The nanobody covered a mainly helical patch, edged by loops, on a globin domain-containing protein from Trichinellida. The structures and effects described here came from a structural model and remain unverified predictions.

Target sequence: MSILKEHLEKIPINATNGGLFYKTFFTVAPPEYSKFFGMDKINPADVPGMTKFQLLGQDFLKQINKFVDCASNEDAFKKEIQQFVTNHKNYNVGPSELEKAEPAFMTFLESMTGVTPEQKTAWHGFFTKFMQAVTAC

Starting nanobody: QVQLQESGGGLVQPGGSLRLSCAASGSLSSFDFHGWYRQAPGKQRELVAAITSGGSTGYADSVKGRFTISRDNAKNTVYLQMNSLKPEDTAVYYCTASTVKSLPEYWGQGTQVTVSS

A model of the two together, with the target as the first chain:
Amino acid sequence: MSILKEHLEKIPINATNGGLFYKTFFTVAPPEYSKFFGMDKINPADVPGMTKFQLLGQDFLKQINKFVDCASNEDAFKKEIQQFVTNHKNYNVGPSELEKAEPAFMTFLESMTGVTPEQKTAWHGFFTKFMQAVTAC
Amino acid sequence: QVQLQESGGGLVQPGGSLRLSCAASGSLSSFDFHGWYRQAPGKQRELVAAITSGGSTGYADSVKGRFTISRDNAKNTVYLQMNSLKPEDTAVYYCTASTVKSLPEYWGQGTQVTVSS
Repeated sequence: MSILKEHLEKIPINATNGGLFYKTFFTVAPPEYSKFFGMDKINPADVPGMTKFQLLGQDFLKQINKFVDCASNEDAFKKEIQQFVTNHKNYNVGPSELEKAEPAFMTFLESMTGVTPEQKTAWHGFFTKFMQAVTAC
Repeated sequence: QVQLQESGGGLVQPGGSLRLSCAASGSLSSFDFHGWYRQAPGKQRELVAAITSGGSTGYADSVKGRFTISRDNAKNTVYLQMNSLKPEDTAVYYCTASTVKSLPEYWGQGTQVTVSS
């Protein structure tokens, strides 16, 4: 079982944790992102109670678990990335926005479980590989 | 501009079923989040069911196990299957849609559901 998989198993995939991820995202995101999500009208403290962000965050947790599950198989990983890119053809967040998700996700992991130096290195390697595959699409 | 149109409401006896449809004027694949709300006379509007493009669903406790939300991108339609209907389900039902970027949620005009003998 990979170090990433073991780390993710400590975080149940559910709406509660989905909402907490988005609370962290809006807390740490650059101010320009506040307007993108209507954040100038939304207190980050209220985000965990919002059904929209609960369910979207649950989807994010599901998706990152899928990527981690196939991370050791390069062909499967590229295939999963291609499917993700295809499914989000109207996606308004491109590679540069996805890079900004890494700091927010790492902050979320730190708050939920803590992050060891070994885990931090492994996640950085994962996000590097992820972004290379997204760019190749 | 996106327009949403609900259909499938009507009068039904307790224990009956209805299927509500919400047709979008644009491609449904443009939306990341859909909700069904209802408003009974004298009550506040409440979220009944929600579905994301990723397939996650949520339901109000009062409808869990009886209602099912679904999404058909080929038909540009979101559905609410309502089974085992009760008089308490009587309300105007509204559908909504939004994207990750969509600050204002789009709303339909509503469809009346009446559950009565």

Numbering ran sequentially along each chain, not by an antibody scheme. At the start, the binder's CDR2 residues T52 and S56 lay against the target's L55 and hydrogen-bonded to its D59. CDR1's F33 rested on target T51 and K52, and framework L47 on T51. In CDR3, S98 and the backbone of T99 hydrogen-bonded to target K52, while V100 and K101 reached the target's F37 and F36, respectively. Each mutant was made from the running best and compared with it.

Scoring G58A, V100K and K101F suggested better binding to the target. In CDR3, K101 had lain against target F36 and N92, whereas F101 settled among F25, F26, F37 and M39, a hydrophobic cluster well suited to an aromatic ring. K100 traded valine's contact with target F37 for a backbone hydrogen bond to K52. In CDR2, alanine's methyl packed on target L55, which glycine had only grazed. No mutation could be credited alone, and all three entered the running best.

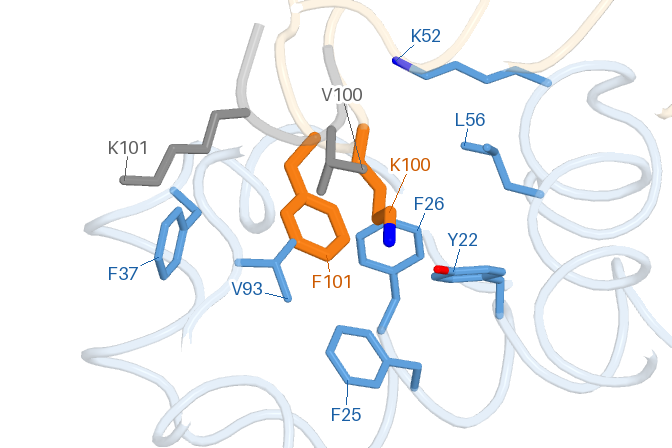
K101F and V100K near target F25, F26, F37 and K52, with old side chains in gray, new ones in orange and target residues in blue. Throughout, dashed lines are the polar contacts of just the one model drawn; the text counts only contacts that most of the models share.

For the S53F, A58T, S98G and L103E mutant, the predicted strength of binding shrank sharply. F53 reached target N87 and T58 added target T51, but in CDR3 glycine gave up the hydrogen bond to target K52, and glutamate lost leucine's packing on K41 and I42. The binder shifted, and its L47, T52 and S56 each lost a contact. These losses presumably outweighed the gains, and the mutant was dropped.

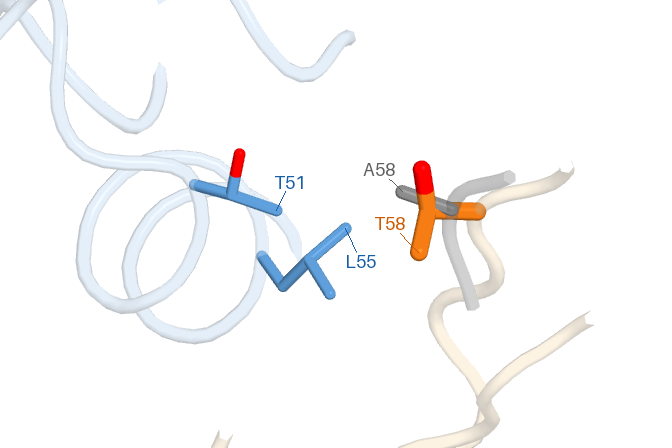
A58T beside target T51 and L55.

Our calculations indicated that S30T and D32N strongly disfavored complex formation. In CDR1, S30 had only brushed target N90, and D32 had brushed L56 and Y91. The mutant could not be placed reliably on the target and was set aside. Such faint contacts did not explain so large an effect from an added methyl and a lost charge.

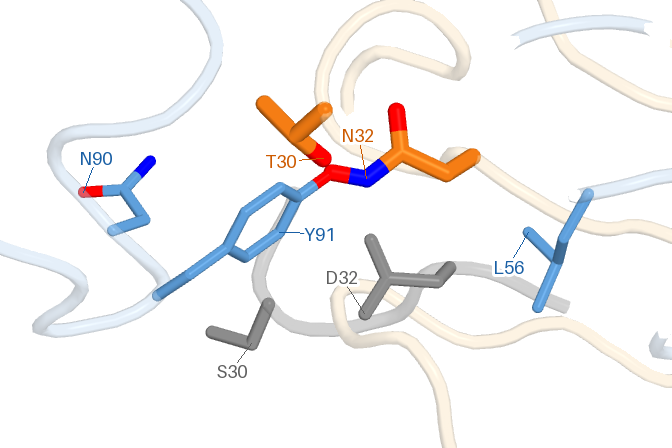
D32N and S30T with target L56, N90 and Y91.

In silico, S56W, A58N and K100R lowered affinity greatly. The small S56 had packed on target L55 while hydrogen-bonding to Q58, D59 and K62, an arrangement that a bulky indole would be unlikely to keep. Asparagine put a polar group where A58 had met target L55, and arginine preserved the charge of K100. No dependable pose emerged to separate these effects, and none of the mutations was kept.

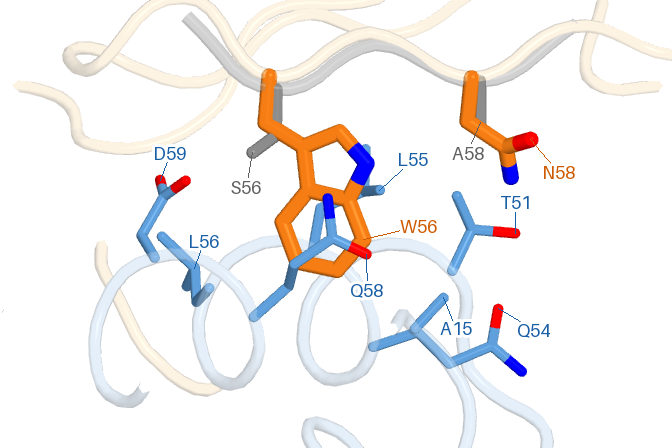
S56W and A58N, laid onto the earlier pose, near target L55, Q58 and D59.

With A58H, T99Y, K100M and F101Y applied, binding was presumably maintained. H58 kept target L55 and added T51. Y99 retained the bond to target K52, as might be expected of an interaction made by the backbone. M100 exchanged its own bond to K52 for packing on target L56, while Y101 held target F37 and M39 but lost F25 and F26. Gains and losses may have cancelled, and the running best stayed.

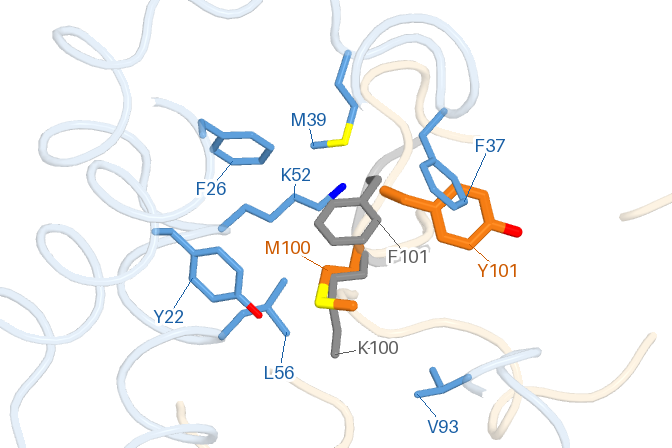
F101Y and K100M among target F26, F37, M39, K52 and L56.

The S56R and S98G mutant was predicted to bind more weakly than the running best. It adopted a different pose, in which R56 hydrogen-bonded to target Q54 in place of serine's bonds to Q58, D59 and K62. G98 again made no lasting contact. Both mutations removed a hydroxyl from the polar part of the interface, a plausible cost, and neither was carried forward.

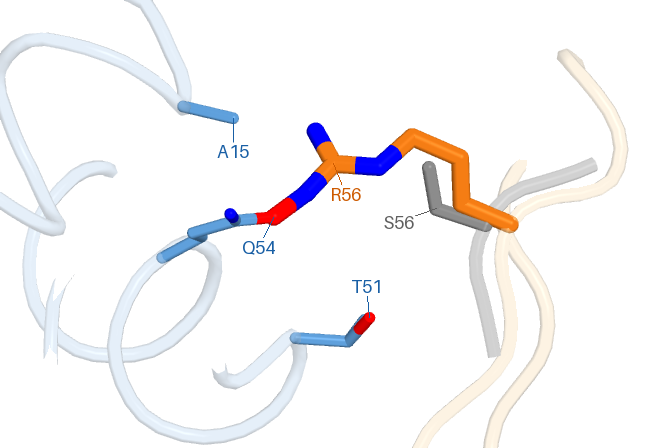
S56R near target A15, T51 and Q54, with the old binder laid onto the new pose.

Scoring F33D, S53L, S98Q and S102V suggested far poorer binding. F33 had packed on target K52 and S98 had hydrogen-bonded to it, while S102 lay at its fringe and S53 had no steady partner. Aspartate might have complemented the lysine's charge, but it offered no flat face for the aliphatic stem. The model found no convincing pose, so the cause stayed uncertain and the mutant was discarded.

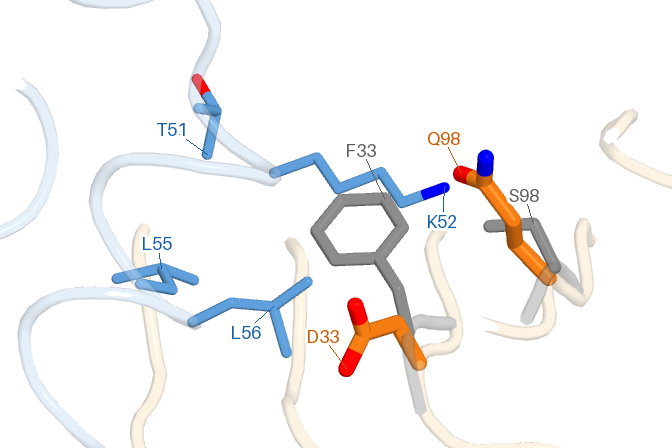
F33D and S98Q, laid onto the earlier pose, near target T51, K52, L55 and L56.

For the F31Y and F33Y mutant, the computed strength of binding grew. Each mutation added a hydroxyl to a CDR1 ring. Y33 packed on target K52 as phenylalanine had, and Y31 just reached target Y91, where F31 had made no steady contact. These small differences did not clearly account for the gain. Both tyrosines joined the running best, in which D32 now hydrogen-bonded to target Y91, and K100 packed on target L56 and bonded to H88.

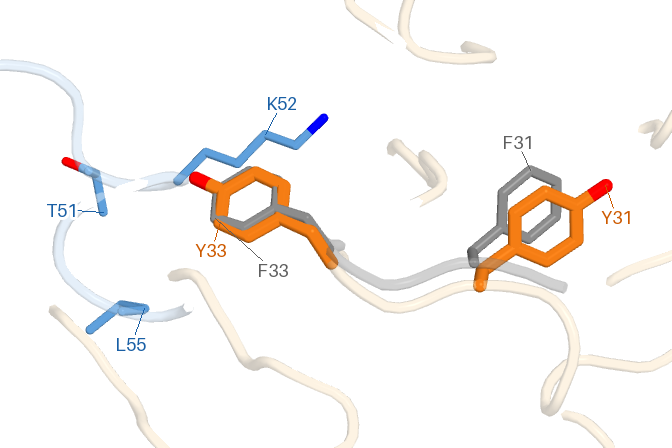
F33Y and F31Y with target T51, K52 and L55.

Our calculations indicated that T52S, S98W, K100R and F101Y heavily disfavored complex formation. Without threonine's methyl, S52 only skimmed target L55 and D59, and W98 lost the bond to target K52. The pose shifted: R100 formed a salt bridge with target D59, Y101 hydrogen-bonded to target H88, and the binder's Y33 moved from K52 to L55, L56 and D59. The new polar links apparently could not replace the original anchors, and the mutant was rejected.

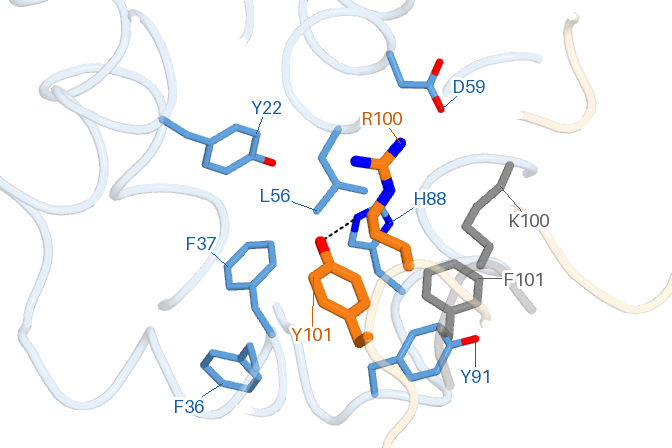
F101Y and K100R near target F37, D59, H88 and Y91, with the old binder laid onto the new pose.

In silico, S30W and A50T lowered affinity steeply. S30 had sat at the edge of target N90 and Y91, and CDR2's A50 at the edge of T51 and L55. Both replacements were larger and may have lacked room, although without a trustworthy pose this remained a guess. The running best was unchanged.

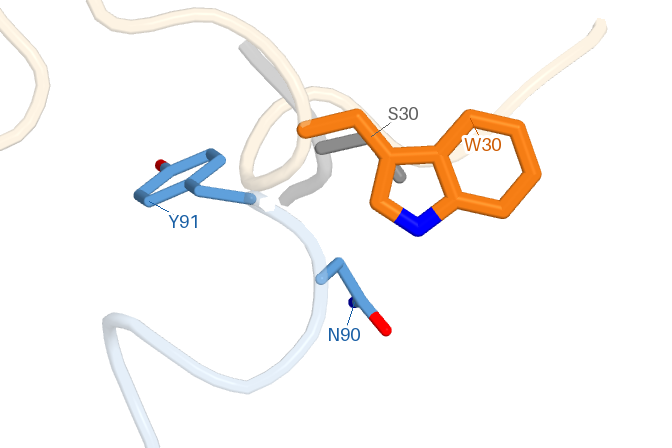
S30W, laid onto the earlier pose, beside target N90 and Y91.

With D32M, S56H and K100I applied, binding was presumably much reduced. M32 packed on target L56 and Y91 but lost aspartate's hydrogen bond to Y91. H56 kept target L55 and the bond to D59, but not the bond to K62. I100 gave up the bond to target H88 and made only glancing contacts with Y22, F37 and L56. Losing a hydrogen bond at each site was a likely reason, and the mutations were left behind.

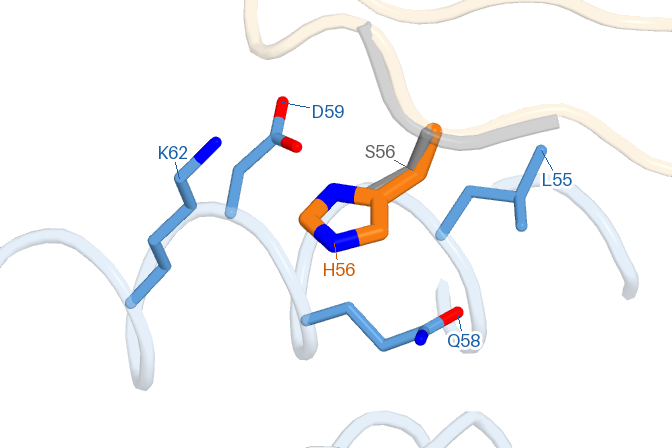
S56H against target L55, Q58, D59 and K62.

The Y31D, Y33L, S56M and F101S mutant was expected to bind far more weakly than the running best. It removed the rings that had met target Y91, K52 and the cluster of F25, F37 and M39, along with the hydroxyl that bonded to D59 and K62. Serine in particular seemed too small and polar to stand in for F101. No reliable complex was obtained, and nothing was retained.

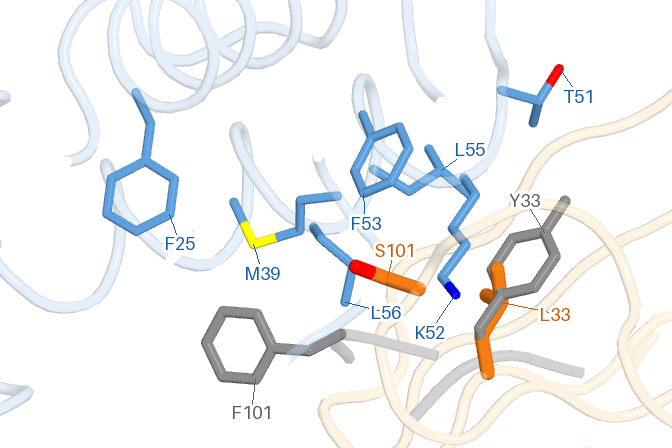
F101S and Y33L, laid onto the earlier pose, near target F25, M39, T51 and K52.

Scoring D32Y, A50D, S56D and T57I suggested much poorer binding, with no well-defined pose. D32 had bonded to target Y91, while A50 and T57 had lightly touched target L55. Aspartate at 56 would have put a negative charge near target D59, and aspartate at 50 another beside the hydrophobic L55. Either could have been costly, and the mutant was not pursued.

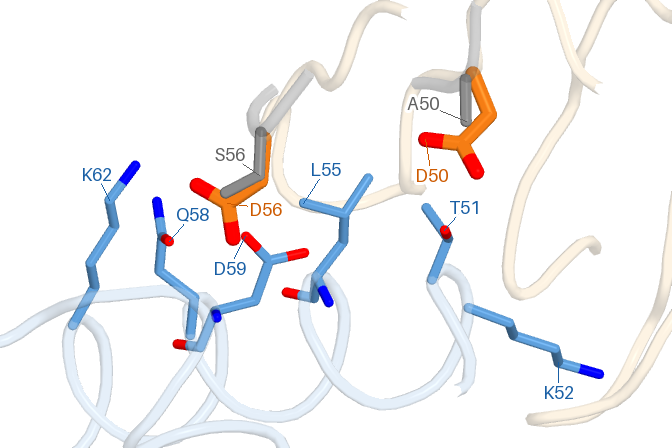
S56D and A50D, laid onto the earlier pose, near target T51, L55, D59 and K62.

For the G54D and S102T mutant, the modelled strength of binding fell a long way. CDR2's G54 had lain just within reach of target D59, so an aspartate there may have been repelled. S102 had bonded to target K52 through its backbone, which a branched side chain might have disturbed. The model could not position the mutant with confidence, and the running best stood.

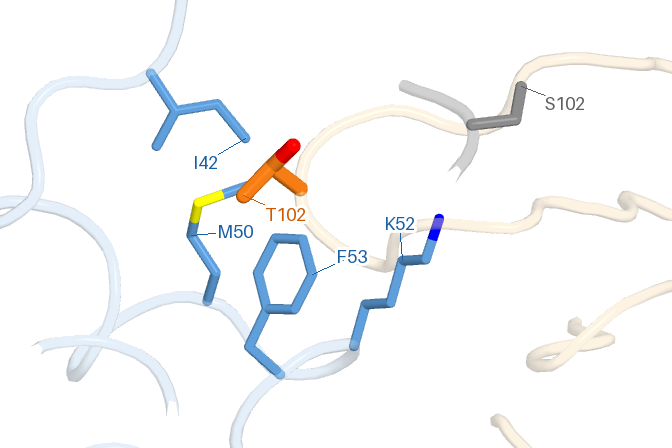
S102T, laid onto the earlier pose, near target I42, M50, K52 and F53.

Our calculations indicated that Y33W and F101W disfavored complex formation. W33 kept target K52 and added T51, and W101 met the same target F25, F37 and M39 as phenylalanine. The contacts gave no evident reason for the decline, though the larger rings may have fitted less comfortably. Neither was adopted.

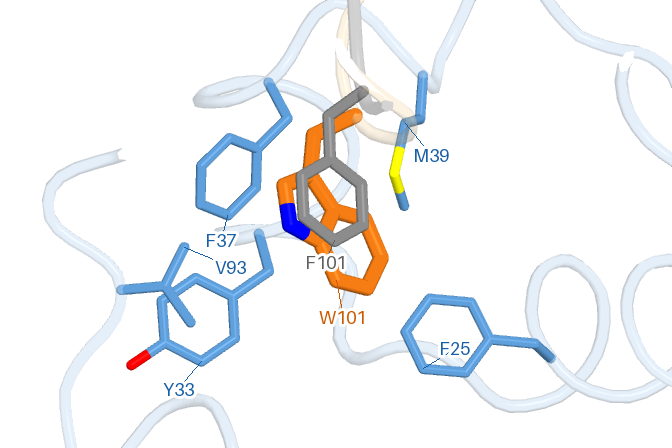
F101W among the target's F25, Y33, F37, M39 and V93.

In silico, S30R, H34F, T99S and P104R raised affinity. R30 brushed target N90 and Y91 as serine had, S99 kept the backbone bond to target K52, and neither F34 in CDR1 nor R104 in CDR3 touched the target steadily. The differences lay elsewhere: the binder's Y33 gained target T51, L103 gained F53, and F101 gained Y91 while leaving F25. The mutations may have acted indirectly through loop shape, and all four were kept.

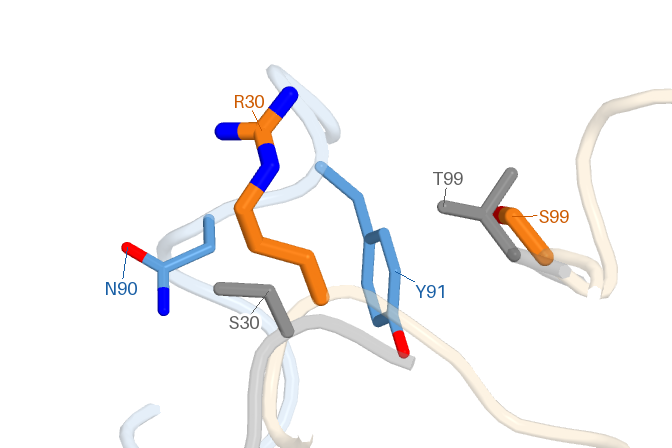
T99S and S30R, shown with target N90 and Y91.

That mutant was the best overall, with a confidently modelled interface and far better predicted binding than the start. It carried S30R, F31Y, F33Y, H34F, G58A, T99S, V100K, K101F and P104R.

Final nanobody: QVQLQESGGGLVQPGGSLRLSCAASGSLSRYDYFGWYRQAPGKQRELVAAITSGGSTAYADSVKGRFTISRDNAKNTVYLQMNSLKPEDTAVYYCTASSKFSLREYWGQGTQVTVSS

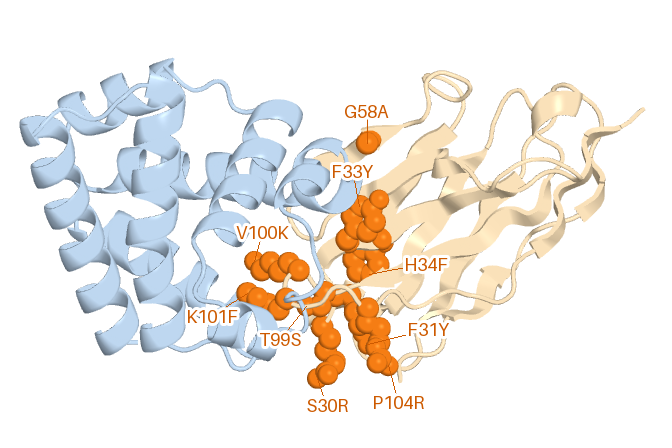
The whole final complex, with the target in pale blue, the binder in pale orange and side chains that differ from the start as orange spheres.

The predictions favored a binder that surrounded target K52, with an aromatic ring at binder position 33, a serine at 98 and backbone hydrogen bonds from 99 and 102. Along the target's L55 to K62 stretch they favored compact CDR2 residues: T52 and S56 for combined packing and hydrogen bonding, and A58 against L55, with framework L47 on neighboring T51. Hydrophobic CDR3 residues covered the rest, F101 against target F37, H88, Y91 and V93, and L103 against M39, I42 and F53. The binder's D32 and K100 supplied hydrogen bonds to target Y91 and H88.

Every mutant that replaced the binder's S56, S98 or D32 was predicted to bind worse. The calculations also argued against acidic side chains near target D59 or L55, against losing the rings at binder positions 33 and 101, and against enlarging both to tryptophan. Since mutations were always tested in groups, these preferences remained inferences about the individual positions.